# A nanobody against a Streptomyces MoaD/ThiS family protein

The target, a MoaD/ThiS family protein from Streptomyces: MARVRIIVYPLTGGGGRRVRANGEILGRARSLGELLEFLRRAGLDPEDVDLRDPELFEWRGGGPDLWE

The starting binder, a nanobody (VHH): QVQLVQSGGGLVQAGGSLRLSCAASVRLSFLENMGWYRQAPGKQRELVADISVDGITNYADSGKGRFTISRDNAKNTVYLQMNRLKPEDTAVYYCHARHLFIPSKEAWGQGTQVTVSS

A model of the two together, with the target as the first chain:
């Protein structure tokens, strides 16, 4: 079973999606660009990261194309 | 990319002390472990000490009892306190970290010379 490290939660009524990594809240992203910035701040180069890799990401309530 | 910036080091007489510092560009909670290796001329790079994300420390026999690794999470910095230094401790010391989420991603500091004169 693959270990999920980054969870992206469903859209909320106030907009955006919560992002959690290794139990730590990274924040609320309102776009893919904001998610990529959270990744950069965590030391992950977006060019090295496959957003659809189930061993790295768990997408809840929609994939990486759903932000609004 | 994780960047590691080292400071400290230099020339010290045998029996003296030095503190090495290594600042990471990310929170230490995103690193699986972080620590120091050293390399003397003509020798292989060897582990000196590291500390895990959970705070568990590990020391090589060569510095055990003399060296202490610690961290300051607020400053994203890990320290190596080296006491009772010996000429045999002379080497270039490298900070090292492994990324928690992509363990194949490693980072190395630029290296700092430690020279212990008799």
């Amino acid at each position: 079973m693959a270990r999920v490290r980054i969870i992206v939660y469903p859209l909320t009524g106030g907009g955006g999606r919560r992002v959690r990594a290794n139990g730590e809240i990274l924040g609320r992203a309102r776009s893919l660009g904001e998610l990529l910035e959270f990744l950069r701040r965590a030391g992950l180069d977006p060019e090295d990261v496959d957003l659809r890799d189930p061993e790295l990401f768990e997408w809840r309530g929609g994939g990486p194309d759903l932000w609004e | 990319q994780v960047q590691l910036v080292q400071s400290g080091g230099g020339l010290v007489q045998a029996g003296g002390s030095l503190r090495l510092s290594c600042a990471a560009s990310v929170r230490l909670s995103f690193l699986e472990n972080m620590g120091w290796y050293r390399q003397a001329p003509g020798k292989q790079r060897e582990l000196v000490a590291d500390i895990s994300v959970d705070g568990i420390t590990n020391y090589a026999d060569s510095g055990k009892g003399r060296f202490t690794i610690s961290r300051d999470n607020a400053k994203n910095t890990v320290y190596l306190q080296m006491n009772r230094l010996k000429p045999e401790d002379t080497a270039v010391y490298y900070c090292h970290a492994r990324h928690l989420f992509i363990p194949s991603k490693e980072a190395w500091g630029q290296g700092t010379q430690v020279t212990v004169s008799s």

The site on the target takes in the N-terminal stretch M1 to V4, strand residues I6, A21, E24 and L26, and helical residues R41, A42 and D48. Loops supply N22, G43 to D45, and L56. Both chains are numbered sequentially, with no antibody numbering scheme.

All structures here are computed rather than measured, so every effect on binding is a prediction too. Each step mutates the reference, meaning the best design so far, and is compared with it. We begin with the starting nanobody, which cannot be placed on the target with confidence.

## The CDR3 and CDR1 loops

For the P103D variant, in CDR3, we'd expect weaker binding than the reference's. Neither design has a reliable pose, so contacts cannot explain the difference. Proline stays.

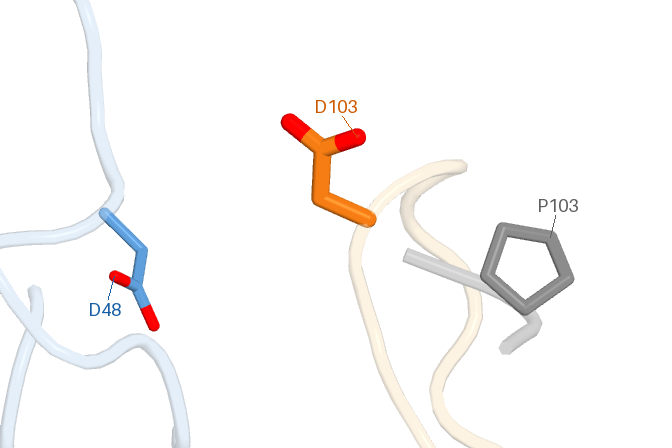
P103D near target D48, with the old binder laid onto the new pose; the old side chain is gray, the new one orange and target residues blue. Throughout, dashed lines are the polar contacts of just the one model drawn; the text follows the consensus of the predictions, so the two can differ.

R27Y/I102V, which changes CDR1 and CDR3 together, probably leaves the binder holding less tightly, by the prediction. It trades a positive charge for an aromatic ring and shortens a hydrophobic side chain. With the placement still uncertain, neither change can be singled out, and both are dropped.

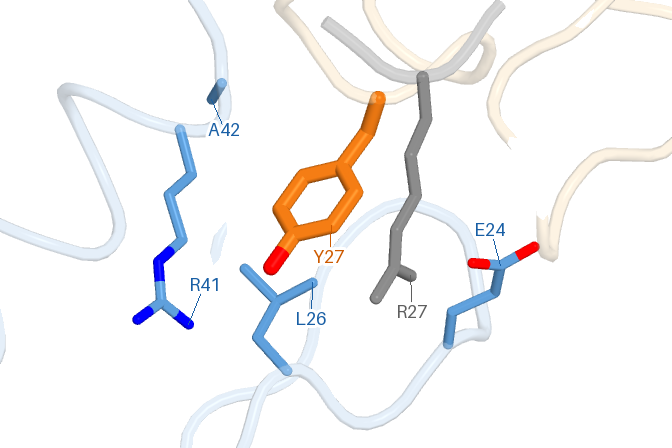
R27Y with target E24, L26, R41 and A42.

The predicted verdict on S29K/H99N is improved binding, and a well-defined complex appears. In CDR1, K29 lies against target E24, forms a salt bridge with it, and makes a backbone hydrogen bond to target N22. In CDR3, N99 hydrogen-bonds to the backbone of target G43. A polar anchor on each loop plausibly settles the orientation, though we cannot divide the credit. This design becomes the reference.

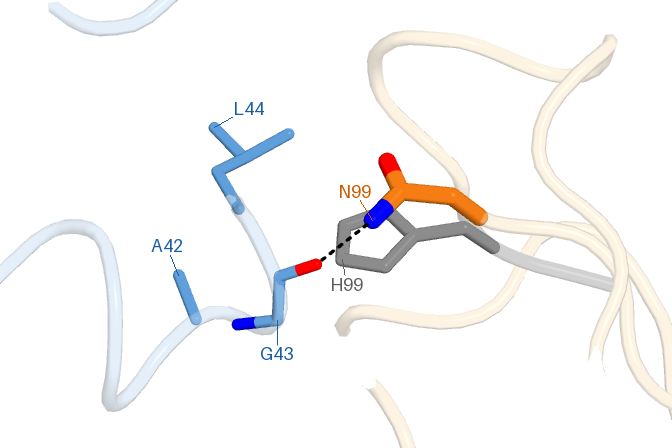
H99N with target A42, G43 and L44.

## Around CDR1 and the target's strands

The E32D substitution, in CDR1, enhances predicted affinity. Glutamate only grazes target M1, and aspartate has no persistent target contact, so the contacts don't account for the gain. The same charge on a shorter side chain may simply suit the loop better. D32 is carried forward.

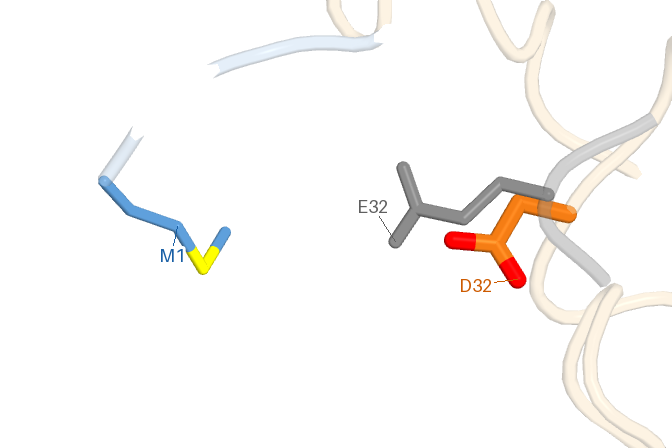
E32D beside target M1.

Grafting F30Y onto the reference loosens its modelled grip. This CDR1 phenylalanine rests on target A21, E24, L26 and A42, bridging strand and helix. Tyrosine keeps only L26 and A42, and binder I102 also loses its contact with target D48. The added hydroxyl seems hard to accommodate on this largely nonpolar patch, and F30 stays.

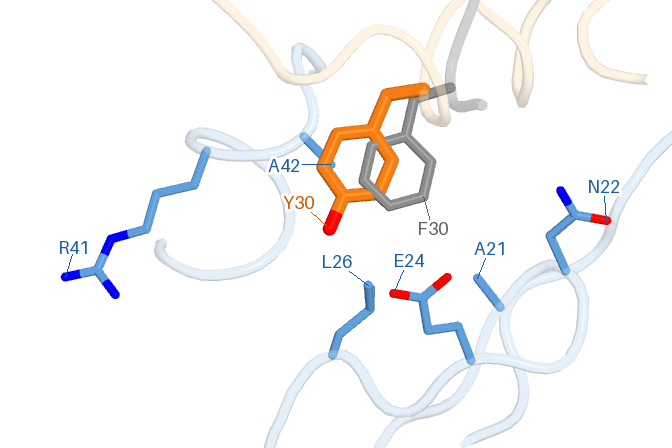
F30Y among target A21, N22, E24, L26, R41 and A42.

With R27I/N99Y, we'd expect binding to be weaker than the reference's. Binder I27 still touches target E24 but cannot form arginine's salt bridge, while Y99 leans on target G43 without asparagine's hydrogen bond. Binder K105 also stops packing against target D48. Replacing specific polar interactions with simple contact is a likely cost, although either mutation could dominate. Neither is kept.

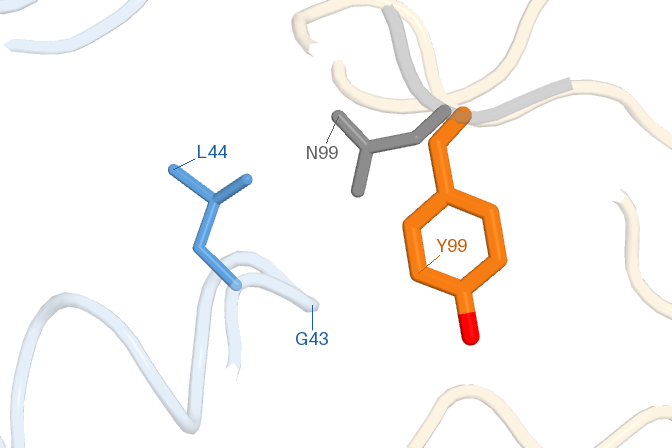
N99Y with target G43 and L44.

## Along the target's N-terminus

P103W probably leaves the binder less tightly bound in the model. Proline sits against target R3, whereas tryptophan lies on target M1. A new contact between binder V26 and target A42 does not make up the difference. Proline's constrained backbone may help shape CDR3, and the reference retains it.

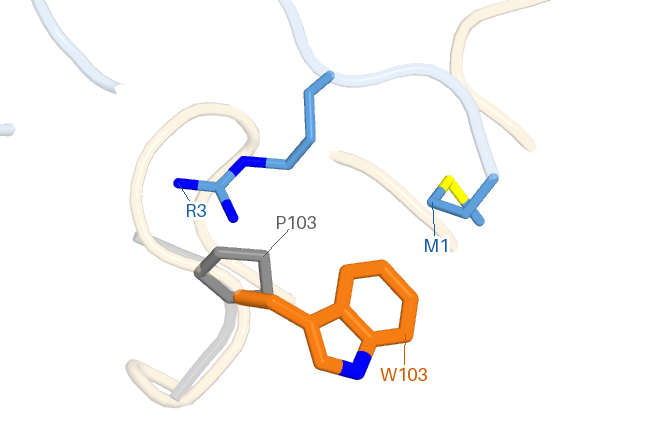
P103W with target M1 and R3.

For L100A, in CDR3, the computed verdict is greatly improved binding. Leucine contacts target V4 and N22. Alanine gives up N22 but still touches V4, and now forms a backbone-to-backbone hydrogen bond with it. Binder V26 and F101 both gain contact with target A42. My reading is that leucine acts as a spacer, and trimming it lets the main chains meet and the neighbouring residues settle in. A100 joins the reference.

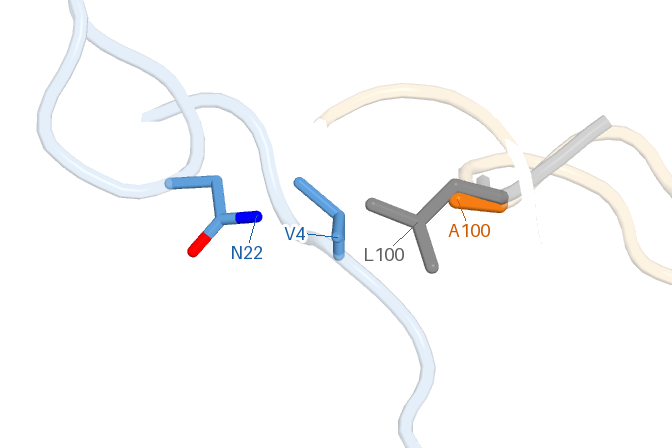
L100A with target V4 and N22.

The D32W substitution reduces predicted affinity. In the current reference, D32 rests against target M1. Tryptophan instead hydrogen-bonds to the backbone of target A42, and the whole pose shifts. Binder V26 reaches target G43, and binder R27 gains a main-chain hydrogen bond with target R41, at the price of bringing like charges together. Meanwhile R27 loses its salt bridge to target E24, and binder Q1 and K29 lose their backbone hydrogen bonds to target D45 and N22, respectively. The bulky ring appears to force a poorer arrangement, and it is dropped.

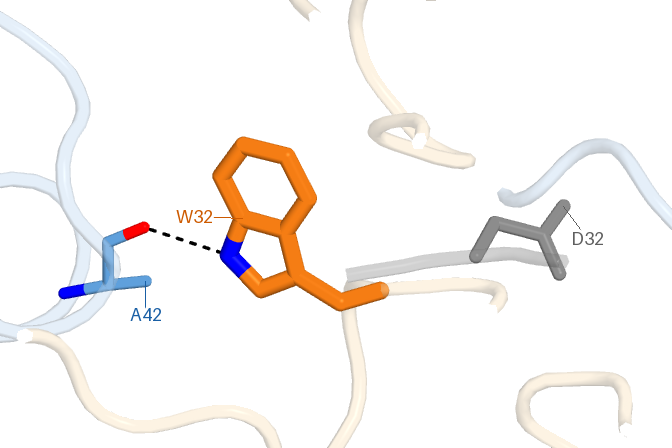
D32W near target A42, with the old binder laid onto the new pose.

## The patch around target A42 and its margins

Adding V26I/F30S to the reference loosens its predicted grip sharply, and no dependable pose remains. In the reference, both CDR1 residues touch target A42, with F30 also covering target A21, E24 and L26. A small polar serine could hardly fill that space, which makes it the likelier culprit, but the extra bulk of I26 is not tested alone. The reference is unchanged.

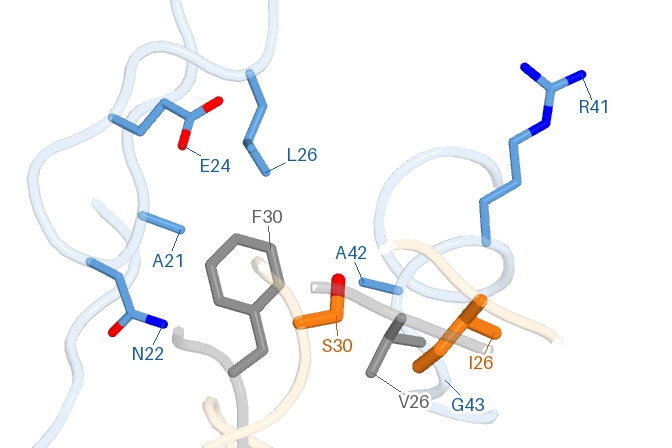
V26I/F30S with target A21, E24, L26, A42 and their neighbours.

For the P103T variant, we'd expect weaker binding than the reference's. Proline now lies against both target M1 and R3, while threonine makes no lasting contact. Acidic, aromatic and small polar replacements have all fallen short, suggesting that the proline ring itself matters, for packing or for loop shape. P103 stays.

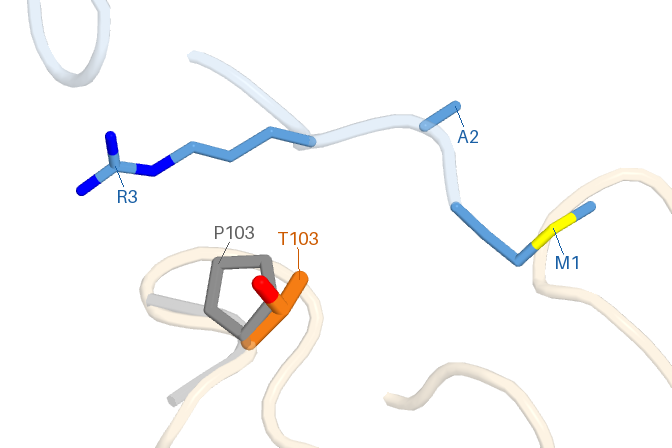
P103T with target M1, A2 and R3.

V26H, in CDR1, probably leaves the binder holding less tightly, as modelled. Histidine keeps valine's contact with target A42 and adds G43, so the contacts alone don't explain the loss. Partly burying a polar ring may cost more than the added surface returns. Valine is retained.

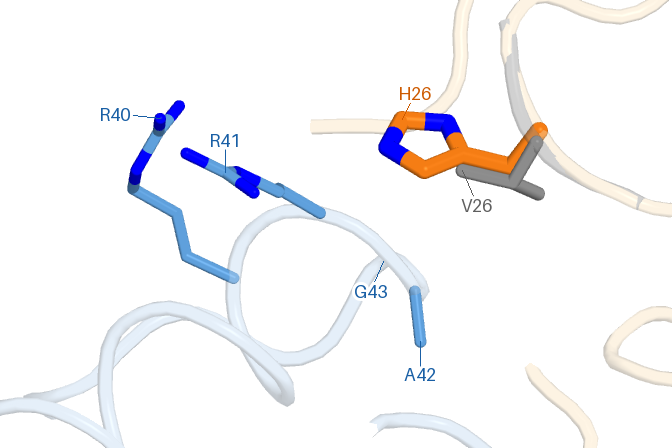
V26H with target R40, R41, A42 and G43.

## From target E24 to the N-terminus

The predicted verdict on K29D/D32N is much worse binding. Where lysine forms a salt bridge with target E24, D29 sets one carboxylate beside another, and the backbone hydrogen bond to target N22 disappears. Binder N32 exchanges packing on target M1 for a hydrogen bond to the backbone of target A2. Further off, binder Q1, V26 and F30 lose their links to target D45, A42 and A21, respectively. Charge repulsion is the natural suspect, though N32 may contribute. Both mutations are discarded.

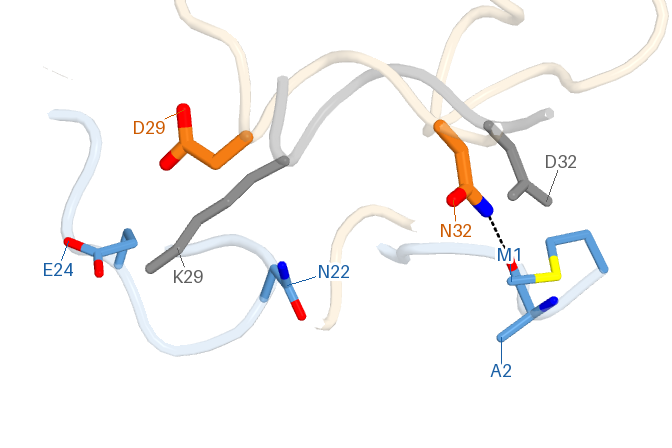
K29D/D32N with target M1, A2, N22 and E24.

The R27Y/A100Q pair greatly reduces computed affinity and leaves the binder's position unresolved. It removes the arginine that pairs with target E24 and puts a longer side chain back where the binder's main chain meets target V4. That fits the idea that position 100 needs to be small, without isolating it. R27 and A100 remain.

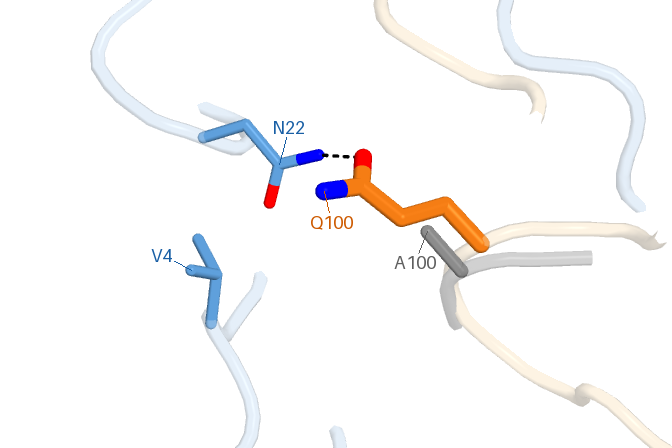
A100Q with target V4 and N22.

Grafting D32M onto the reference loosens its modelled grip severely. Aspartate touches target M1, but the methionine variant has no trustworthy pose from which to read contacts. Since glutamate, tryptophan and methionine each fare worse than aspartate, I infer that this CDR1 position prefers a short side chain, perhaps an acidic one. D32 stays.

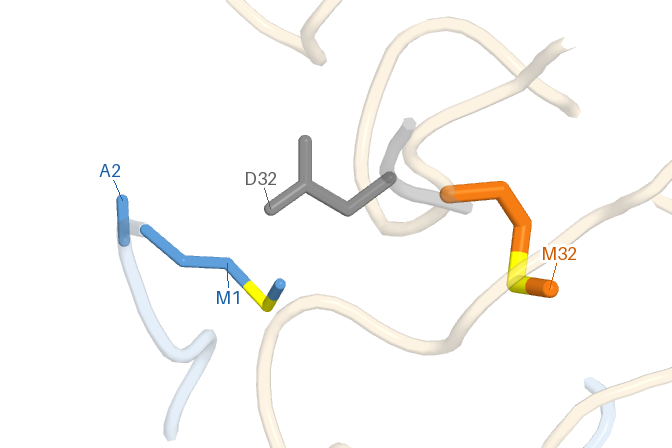
D32M near target M1 and A2, with the variant laid onto the earlier design's pose.

## The nonpolar surface and its polar rim

For F30Y, now in a background containing A100, we'd expect far weaker binding than the reference's. Tyrosine keeps target A21 and A42 and hydrogen-bonds to target E24, but gives up phenylalanine's packing on E24 and L26. Over in CDR3, F101 loses its backbone hydrogen bond to target R3, and P103 no longer rests on that residue. Even with a partner for its hydroxyl, tyrosine seems to disturb how both loops sit. F30 is kept.

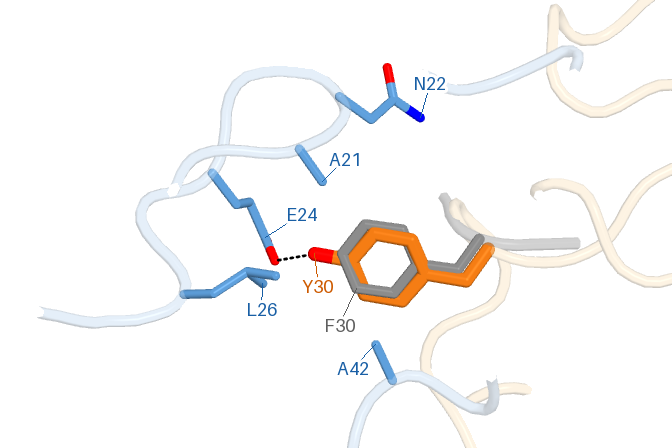
F30Y with target A21, N22, E24, L26 and A42.

N99Y/F101M, both in CDR3, is predicted to leave the binder much less tightly bound, with no clear docking position. In the reference, F101 spreads across target V4, I6, A21, A42, L44 and L56, and N99 hydrogen-bonds to the backbone of target G43. Flexible methionine is plausibly a poor substitute for a rigid ring on that hydrophobic surface. However, N99Y also features in an earlier losing pair, so the blame cannot go to F101M alone. Neither is adopted.

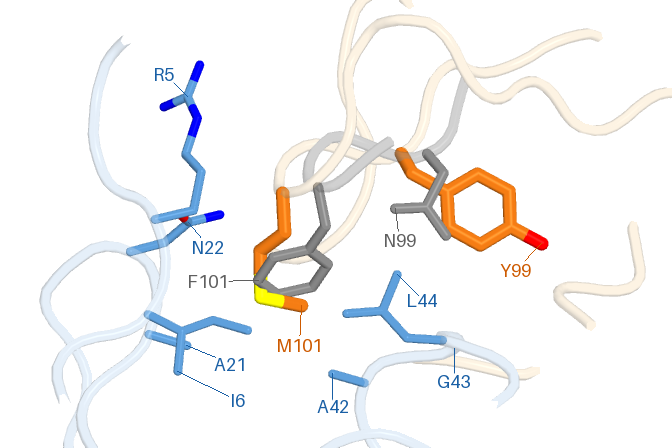
N99Y/F101M with target I6, A21, A42, G43, L44 and their neighbours.

For K29E/I102F, the computed verdict is much worse binding, and the complex is no longer well defined. Glutamate reverses the charge that pairs with target E24, echoing K29D. Phenylalanine adds bulk where binder I102 fits against target L44 and D48. Repulsion, crowding or both could be responsible, and the reference stands.

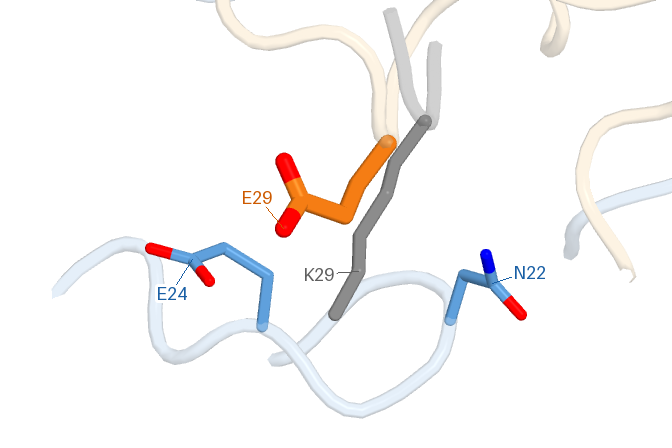
K29E with target N22 and E24.

The F30R/D32N combination, in CDR1, sharply reduces predicted affinity, and the variant cannot be reliably placed. Arginine introduces a charge where phenylalanine covers target A21, E24, L26 and A42, while asparagine neutralizes the residue beside target M1. Losing the ring would fit the other results at position 30, though the effects are not separated here. Both are dropped.

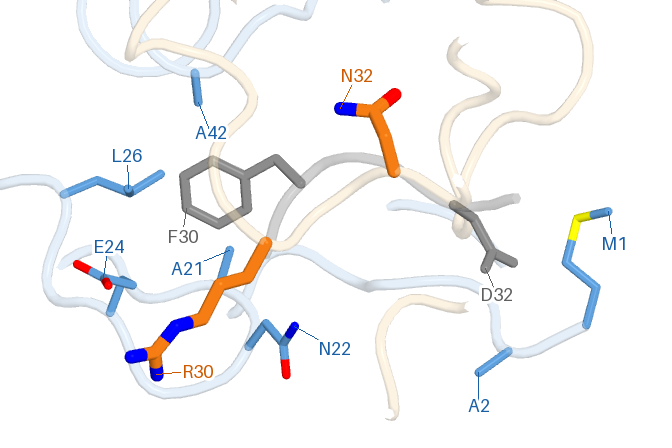
F30R/D32N with target M1, A21, E24, L26 and A42, the variant laid onto the earlier design's pose.

## The interface as a whole

The best design carries S29K/E32D/H99N/L100A. It has a confidently modelled interface and is predicted to bind far better than the starting nanobody.

Its sequence: QVQLVQSGGGLVQAGGSLRLSCAASVRLKFLDNMGWYRQAPGKQRELVADISVDGITNYADSGKGRFTISRDNAKNTVYLQMNRLKPEDTAVYYCHARNAFIPSKEAWGQGTQVTVSS

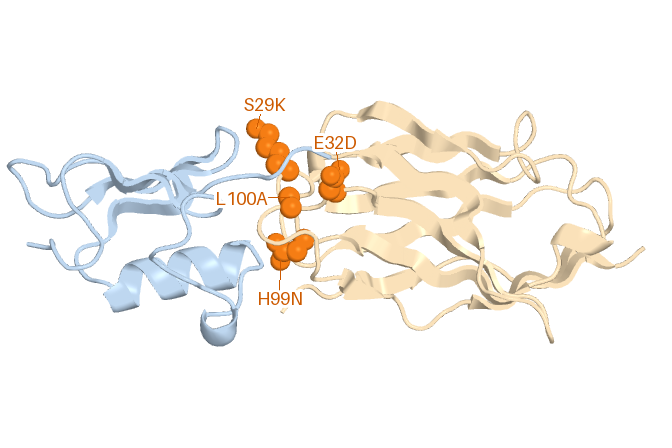
The whole final complex, with the target pale blue, the binder pale orange and side chains that differ from the start as orange spheres.

The predictions favor a hydrophobic center built on binder F101, which covers target V4, I6, A21, A42, L44 and L56, and binder F30, which spans target A21, E24, L26 and A42. The evidence is firmest for F30, where even tyrosine is disfavored. Aliphatic V26 and I102 flank these rings. Along the target's N-terminus, single mutations support a small alanine at binder position 100, allowing a main-chain hydrogen bond with target V4, together with proline at 103 and a short aspartate at 32.

Around that center, the models favor positive charges facing the target's acids: binder R27 and K29 against E24, and binder K105 against D48. Binder N99 hydrogen-bonds to the backbone of target G43, Q1 makes a backbone hydrogen bond to target D45, and R98 rests on target M1. These preferences are less certain, since they come from paired mutations or from the structure alone.

What the predictions argue against is an acid at binder position 29, long side chains at 32 or 100, polar replacements for F30 or V26, and the loss of P103. They also discourage trading the rim's salt bridges and hydrogen bonds for hydrophobic bulk.